Changing an antibody Fv against a bacterial DUF7660 domain-containing protein

The target, a bacterial DUF7660 domain-containing protein or possibly one domain of it, has this sequence: MDLHEQLAEVMDATTFLAFVHALAADKRANNAWENTNVEAFLDAAIAWAEVSEFGIRQGLSPSNPWAQFATFLYCGKIYE

The starting antibody Fv has these heavy-chain and light-chain sequences: VH: EVQLVESGGGLVQPGGSLRLSCAASGFTQGIKKFHWVRQAPGKGLEWVARINPQDGNRRYADSVKGRFTISADTSKNTAYLQMNSLRAEDTAVYYCSRKIHSGGKIQEVWGQGTLVTVSS VL: DIQMTQSPSSLSASVGDRVTITCRASQDIEFFLAWYQQKPGKAPKLLIYSASNLESGVPSRFSGSRSGTDFTLTISSLQPEDFATYYCQQSDQYPYTFGQGTKVEIK

Backbone model:
């Protein structure tokens, strides 16, 4: 199951942690990350959260905060 | 208030070299990501390269890998594109761009472009 | 590389028309899709980021939507200043590929 598919499955702590394991493995495989240090990663995740109402503007539901948190971390990888 | 200005374009023969500059002004914060995007006459947009001075990460389109080098001088708030082994297909207007996030808002700034013509 | 296929390549429309431009990604890119407007001799201007979010200062007649890997830019009531070429771009993975563009012309 690829990273996009695992992200789409996030709904609780168990599926969230499975996604984070996959994200960490993705970094180790040296896939092309936009943000490659901790500061850049956090800045990107924060920027996304602030401009998107924590993903609500992109269709994420406040009733599933686990998906919001997982998307936050995914944006740390690729958000500019 | 924020601006990007490209310079360094011109006419060059195949196999030649040019160095483009992208000077940023009006920004209140330091090192930020810069992108180069090019557009051949009458054609669409093609992403070329990106630098993130914060982590030293550079990325290139396959069409320019090994020939172009992106760099930045944070003290001058300027990005550069060193173009070597130029080919006719590198003829294009070269734009630099930069995304800004501030106060929960997004802004993307583009320069007006600098023309590179590679011709015998 | 991710291919971004725009349709149509060109269209003719009148002021006041509703205009729809589509962009299909060759693989899943989540919401990491931007729409740009470009007028002759000018740099591109960002209209929509993250598939559906309006850039600051962009008129509300512009909107973006996503259905899977299909993305749509809509201009609800075309204005004279909207005659331009429109590009989509994905930013999910390198290289950040653009669509080939859609030219919107005066009918």
């Amino acid at each position: 199951m690829d990273l996009h598919e695992q992200l789409a499955e996030v709904m609780d702590a168990t599926t969230f942690l499975a996604f984070v394991h996959a994200l960490a493995a993705d970094k180790r495989a040296n896939n092309a990350w936009e943000n490659t240090n901790v500061e850049a990663f956090l800045d990107a995740a924060i920027a996304w959260a602030e401009v998107s109402e924590f993903g609500i503007r992109q269709g994420l539901s406040p009733s599933n905060p686990w998906a919001q948190f997982a998307t936050f971390l995914y944006c740390g990888k690729i958000y500019e | 208030e924020v601006q990007l200005v490209e310079s360094g374009g011109g006419l060059v023969q195949p196999g030649g070299s040019l160095r483009l500059s992208c000077a940023a002004s009006g920004f209140t914060q330091g090192i930020k990501k810069f992108h180069w995007v090019r557009q051949a006459p009458g054609k669409g947009l093609e992403w070329v390269a990106r630098i993130n001075p914060q982590d030293g990460n550079r990325r290139y389109a396959d069409s320019v890998k090994g020939r172009f080098t992106i760099s930045a001088d944070t003290s001058k708030n300027t990005a550069y594109l060193q173009m070597n082994s130029l080919r006719a297909e590198d003829t294009a207007v070269y734009y630099c761009s930069r995304k800004i996030h501030s106060g929960g808002k997004i802004q993307e700034v583009w320069g007006q472009g600098t023309l590179v013509t590679v011709s015998s | 590389d991710i291919q971004m296929t725009q349709s149509p390549s060109s269209l003719s429309a009148s002021v006041g028309d509703r205009v729809t431009i589509t962009c299909r990604a060759s693989q899943d890119i989540e919401f990491f899709l931007a729409w740009y407007q470009q007028k002759p001799g000018k740099a591109p201007k960002l209209l929509i980021y993250s598939a559906s979010n309006l850039e600051s200062g962009v008129p509300s007649r512009f909107s973006g939507s996503r259905s899977g890997t299909d993305f749509t830019l809509t201009i609800s009531s075309l204005q004279p200043e909207d005659f331009a070429t429109y590009y989509c771009q994905q930013s999910d993975q390198y290289p950040y590929t653009f669509g080939q563009g859609t030219k919107v012309e005066i009918k």

Residues are numbered sequentially along each chain. The heavy chain mainly meets the target's A32 to T36 loop and its terminal Y79 and E80. The light chain covers a helical surface that includes target H4, W48, Y74 and C75, and also reaches E34. Nothing here was measured: both structures and binding effects are computational predictions. Each round is compared with the parent sequence, the best design so far.

Round one makes the swap light-chain N53->I in CDR-L2, where the asparagine rests against target R57. Predicted affinity rises, and the swap joins the parent sequence. The isoleucine lies against target V51 and S52, while light-chain F32 and Y49 gain contact with target Y79. A branched hydrocarbon probably suits the valine's surface better than a polar amide does.

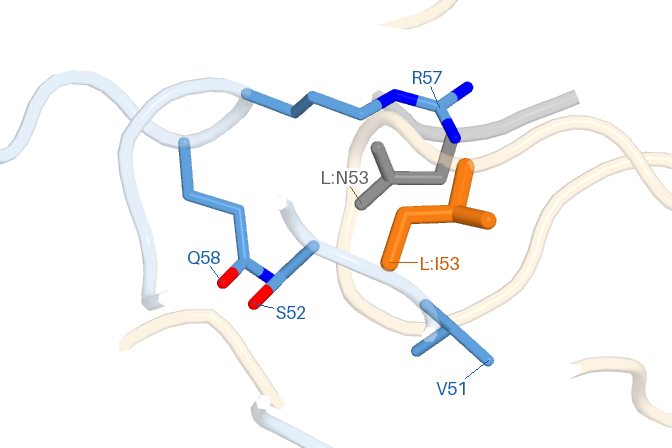
Light-chain N53->I near target V51, S52, R57 and Q58, with the old side chain gray, the new one orange and the target's residues blue. Each close-up shows one of several predicted models, with close polar atoms joined by dashes; the discussion ignores those that don't recur across predictions.

Round two combines heavy-chain K33->R and K105->E. K33, in CDR-H1, forms a salt bridge with target E34 and hydrogen bonds to its backbone and to N35; K105, in CDR-H3, only grazes target V51. The pair is predicted to be damaging and is dropped. Arginine keeps the salt bridge and the N35 bond but loses the backbone bond, and heavy-chain D55 loses its bond to target T36. The bulkier group may fit this loop less well, though E105 could also be responsible.

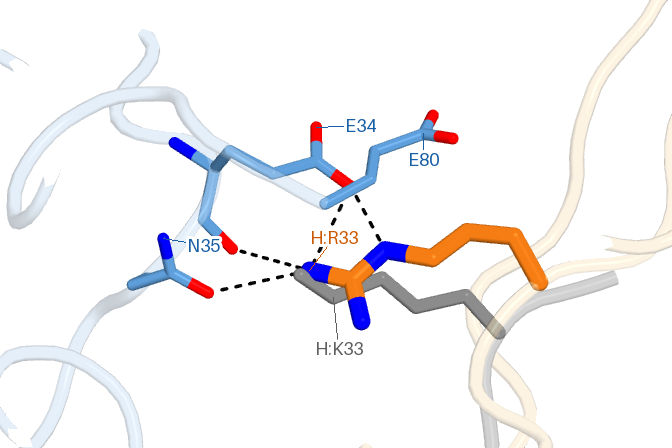
Heavy-chain K33->R with target E34, N35 and E80.

Round three pairs heavy-chain K33->D with light-chain Y94->E. Both old residues engage target E34, the CDR-L3 tyrosine through its ring and a hydrogen bond. This variant is predicted to bind more weakly, so the parent sequence stands. D33 puts a negative charge beside E34, and E94 touches only target A32. Repulsion and lost bonds are likely causes, but the two swaps cannot be separated.

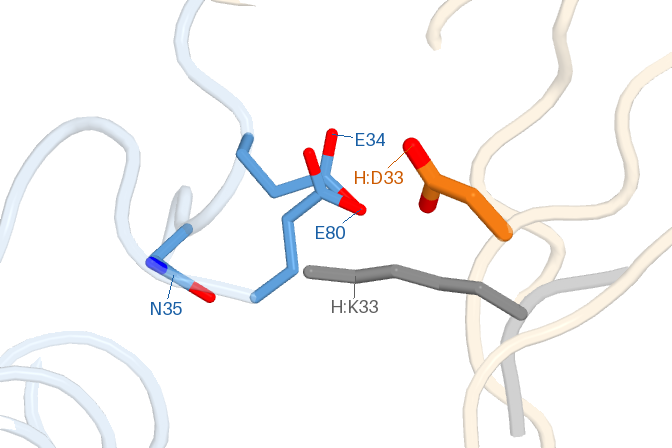
Heavy-chain K33->D with target E34, N35 and E80.

Round four tries light-chain Y94->F alone, removing the hydroxyl that bonds to target E34. The swap is predicted to be advantageous and is kept. The ring now lies against both A32 and E34, and heavy-chain Q54 and D55 gain hydrogen bonds to target D43 and the T36 backbone. The position seems to value the ring's nonpolar surface more than the hydroxyl.

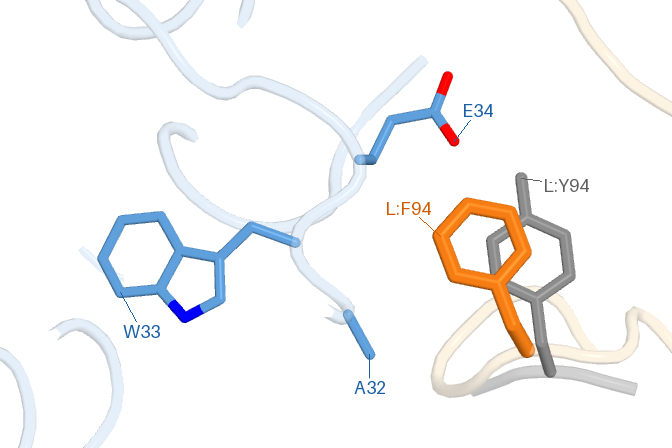
Light-chain Y94->F with target A32, W33 and E34.

In round five, light-chain E30->L replaces a CDR-L1 glutamate that sits against target H4 and L7. Predicted affinity rises, and L30 is carried forward. Leucine contacts H4 and Y74, and neighboring light-chain D28 gains hydrogen bonds to H4. Covering these rings with leucine probably costs less than stripping water from a charged group.

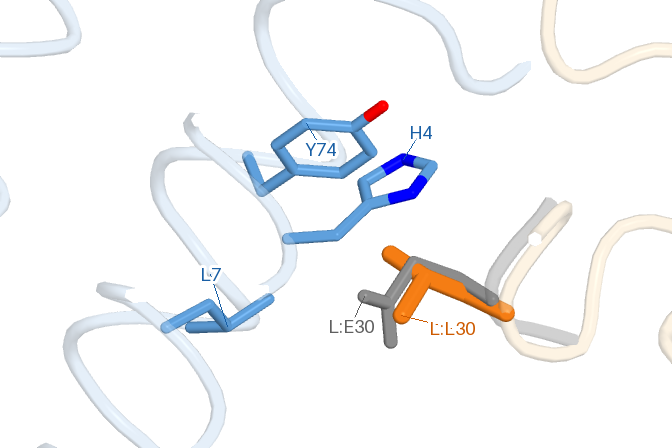
Light-chain E30->L with target H4, L7 and Y74.

Round six introduces heavy-chain D55->K in CDR-H2. The aspartate hydrogen-bonds to the side chain and backbone of target T36 and touches N37. Predicted affinity falls, and D55 stays. Lysine retains only the N37 contact, and heavy-chain R50 and light-chain Y96 lose hydrogen bonds to target E34. A long donor presumably cannot replace a short acceptor here, even against an acidic target.

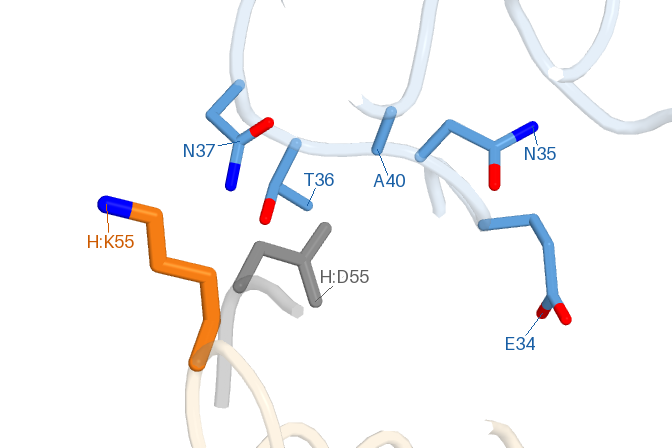
Heavy-chain D55->K with target E34, T36 and N37.

Round seven shortens a CDR-L1 residue that just brushes target H4, with light-chain I29->V. The swap is predicted to be tolerated, with no clear gain, and is not adopted. Valine is just as peripheral, which may explain the indifference, although light-chain D28 loses its backbone bond to H4.

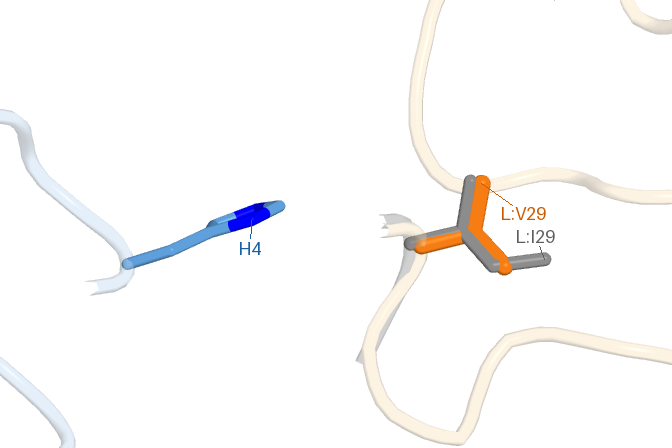
Light-chain I29->V with target H4.

Round eight joins heavy-chain D55->N to light-chain S50->E. D55 holds target T36, while S50, in CDR-L2, bonds to target Q58 through backbone and side chain. The combination is predicted to bind more weakly and is set aside. N55 keeps a bond to T36 but trades that residue's backbone for E34's, and heavy-chain R50 loses contacts with E34. E50 bonds to target Q58 and Y79 but gives up the backbone bond. The new bonds apparently do not repay the losses, and either swap could be the cause.

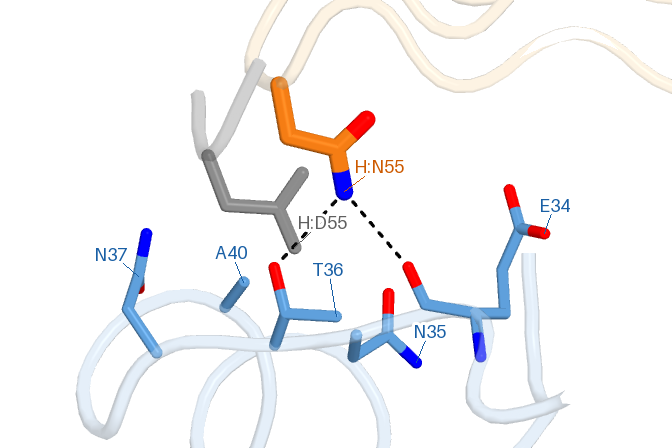
Heavy-chain D55->N with target E34, T36 and N37.

Round nine changes two CDR-L2 neighbors, light-chain I53->R and L54->R. I53 lies against target V51, S52 and R57, whereas L54 hardly reaches R57. Together they are predicted to be damaging, and neither is kept. R53 touches only R57, R54 has no lasting contact, and light-chain S50 and S52 lose hydrogen bonds. Lost nonpolar contact and added positive charge near the target's arginine are plausible reasons.

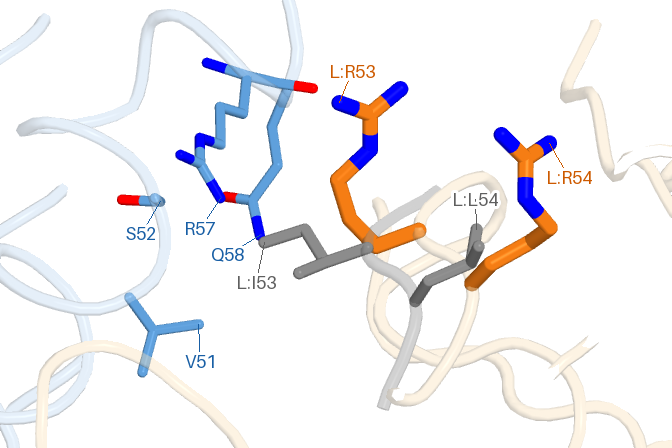
Light-chain I53->R and L54->R with target V51, S52, R57 and Q58.

Round ten combines heavy-chain F34->I with light-chain Y96->R. F34, in CDR-H1, makes no persistent target contact; Y96, in CDR-L3, hydrogen-bonds to target E34. The variant is predicted to bind more tightly, and both swaps enter the parent sequence. R96 forms salt bridges with target E34 and E80, while I34 stays out of contact. Charge pairing is the natural explanation, but an indirect contribution from I34 cannot be excluded.

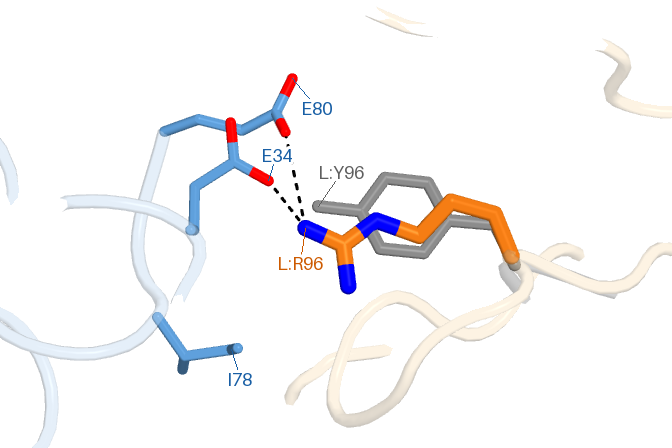
Light-chain Y96->R with target E34, I78 and E80.

Round eleven tests heavy-chain K33->A with heavy-chain K105->W. K33 contacts target E34, N35 and E80, and K105 skims V51. Predicted affinity falls, leaving the parent sequence unchanged. Alanine scarcely reaches the glutamates, and tryptophan finds no more contact than the lysine had. The missing salt bridge and N35 bond probably matter, though the K33 swap is again not isolated.

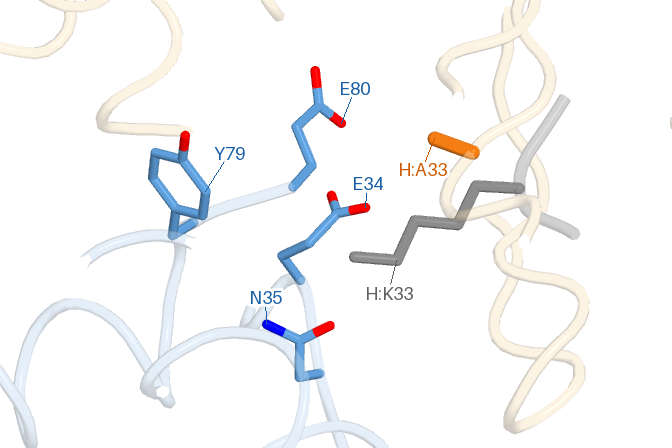
Heavy-chain K33->A with target E34, N35 and E80.

Round twelve makes two CDR-H2 swaps, heavy-chain R50->Y and N57->P. R50 has a salt bridge with target E34, and N57 rests on T36. Predicted affinity holds about level, and the pair is not retained. Tyrosine lies against E34 and bonds to its backbone, while proline still touches T36. The new bond may offset the lost salt bridge.

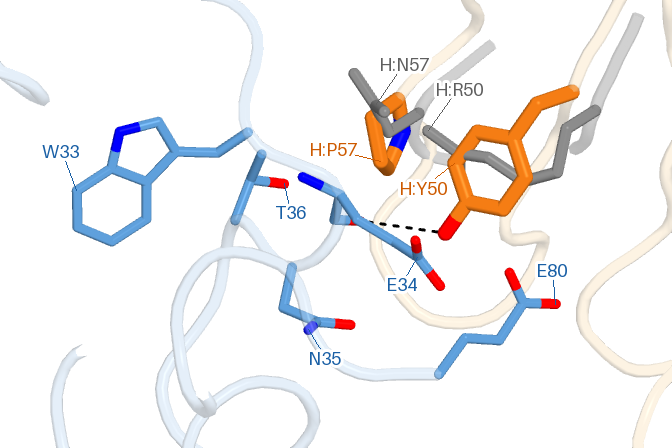
Heavy-chain R50->Y and N57->P with target E34 and T36.

Round thirteen tries heavy-chain Q54->L in CDR-H2. The glutamine touches target A40 and bonds to D43, and its backbone bonds to N37. The swap is predicted to be tolerated, and the parent sequence keeps Q54. Leucine preserves the backbone bond and lies against target E39 and A40, so added nonpolar contact may balance the lost D43 bond.

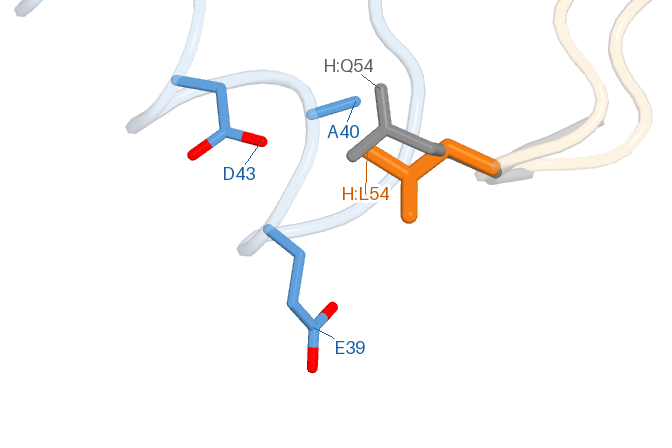
Heavy-chain Q54->L with target E39, A40 and D43.

In round fourteen, light-chain F31->V replaces a CDR-L1 ring nestled among target W48, Q58, T71 and C75. The design is predicted to bind more weakly, so F31 remains. Of those residues valine reaches only Q58, and several CDR-L2 contacts shift. It is probably too small to fill the space.

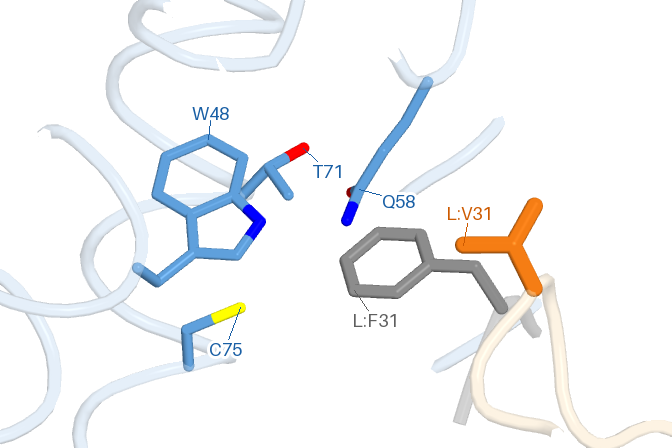
Light-chain F31->V with target W48, Q58, T71 and C75.

Round fifteen makes heavy-chain R50->M, removing the arginine's salt bridge with target E34. Predicted affinity is essentially unchanged, and R50 stays. Methionine makes only glancing contact with E34, but heavy-chain N57 gains bonds to the backbone of target W33 and E34. With heavy-chain K33 and light-chain R96 already paired with E34, this charge may be dispensable.

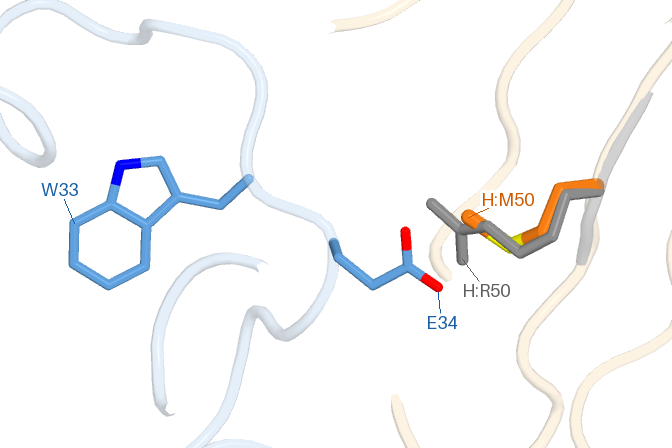
Heavy-chain R50->M with target W33 and E34.

The best design overall comes from round ten and is predicted to bind far more tightly than the start, with a confidently modelled interface. It carries heavy-chain F34->I and light-chain E30->L, N53->I, Y94->F and Y96->R.

Its sequences are: VH: EVQLVESGGGLVQPGGSLRLSCAASGFTQGIKKIHWVRQAPGKGLEWVARINPQDGNRRYADSVKGRFTISADTSKNTAYLQMNSLRAEDTAVYYCSRKIHSGGKIQEVWGQGTLVTVSS VL: DIQMTQSPSSLSASVGDRVTITCRASQDILFFLAWYQQKPGKAPKLLIYSASILESGVPSRFSGSRSGTDFTLTISSLQPEDFATYYCQQSDQFPRTFGQGTKVEIK

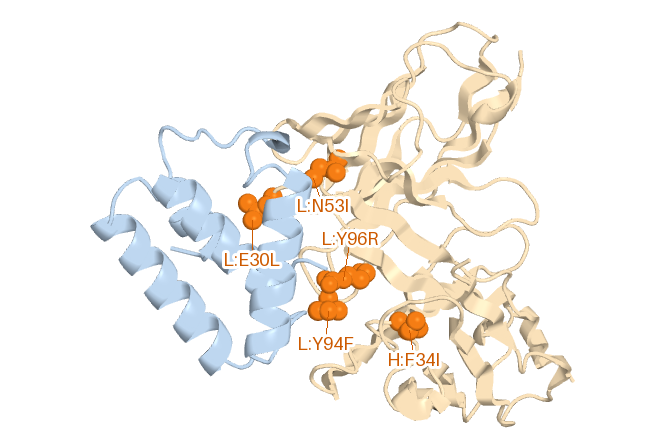
The whole final complex, with the target pale blue, the antibody pale orange and the side chains that differ from the start shown as orange spheres.

For this target, the predictions favor positive charge placed at E34 and E80. Heavy-chain K33 and K99 and light-chain R96 supply it in the model, although K99 was never varied and the other two changed only alongside a second swap. They also favor a short acceptor, heavy-chain D55, at target T36. Nonpolar side chains do well on the light chain: a large ring at 31 against target W48 and C75, leucine at 30 beside H4 and Y74, isoleucine at 53 over V51, and phenylalanine at 94 against A32 and E34. Heavy-chain 50, 54 and 57 and light-chain 29 appear to leave some freedom.

The predictions argue against shrinking light-chain F31 or putting lysine at heavy-chain 55. Less certainly, since the swaps came in pairs, they argue against replacing heavy-chain K33, bringing acidic side chains near target E34, or placing arginines beside target R57.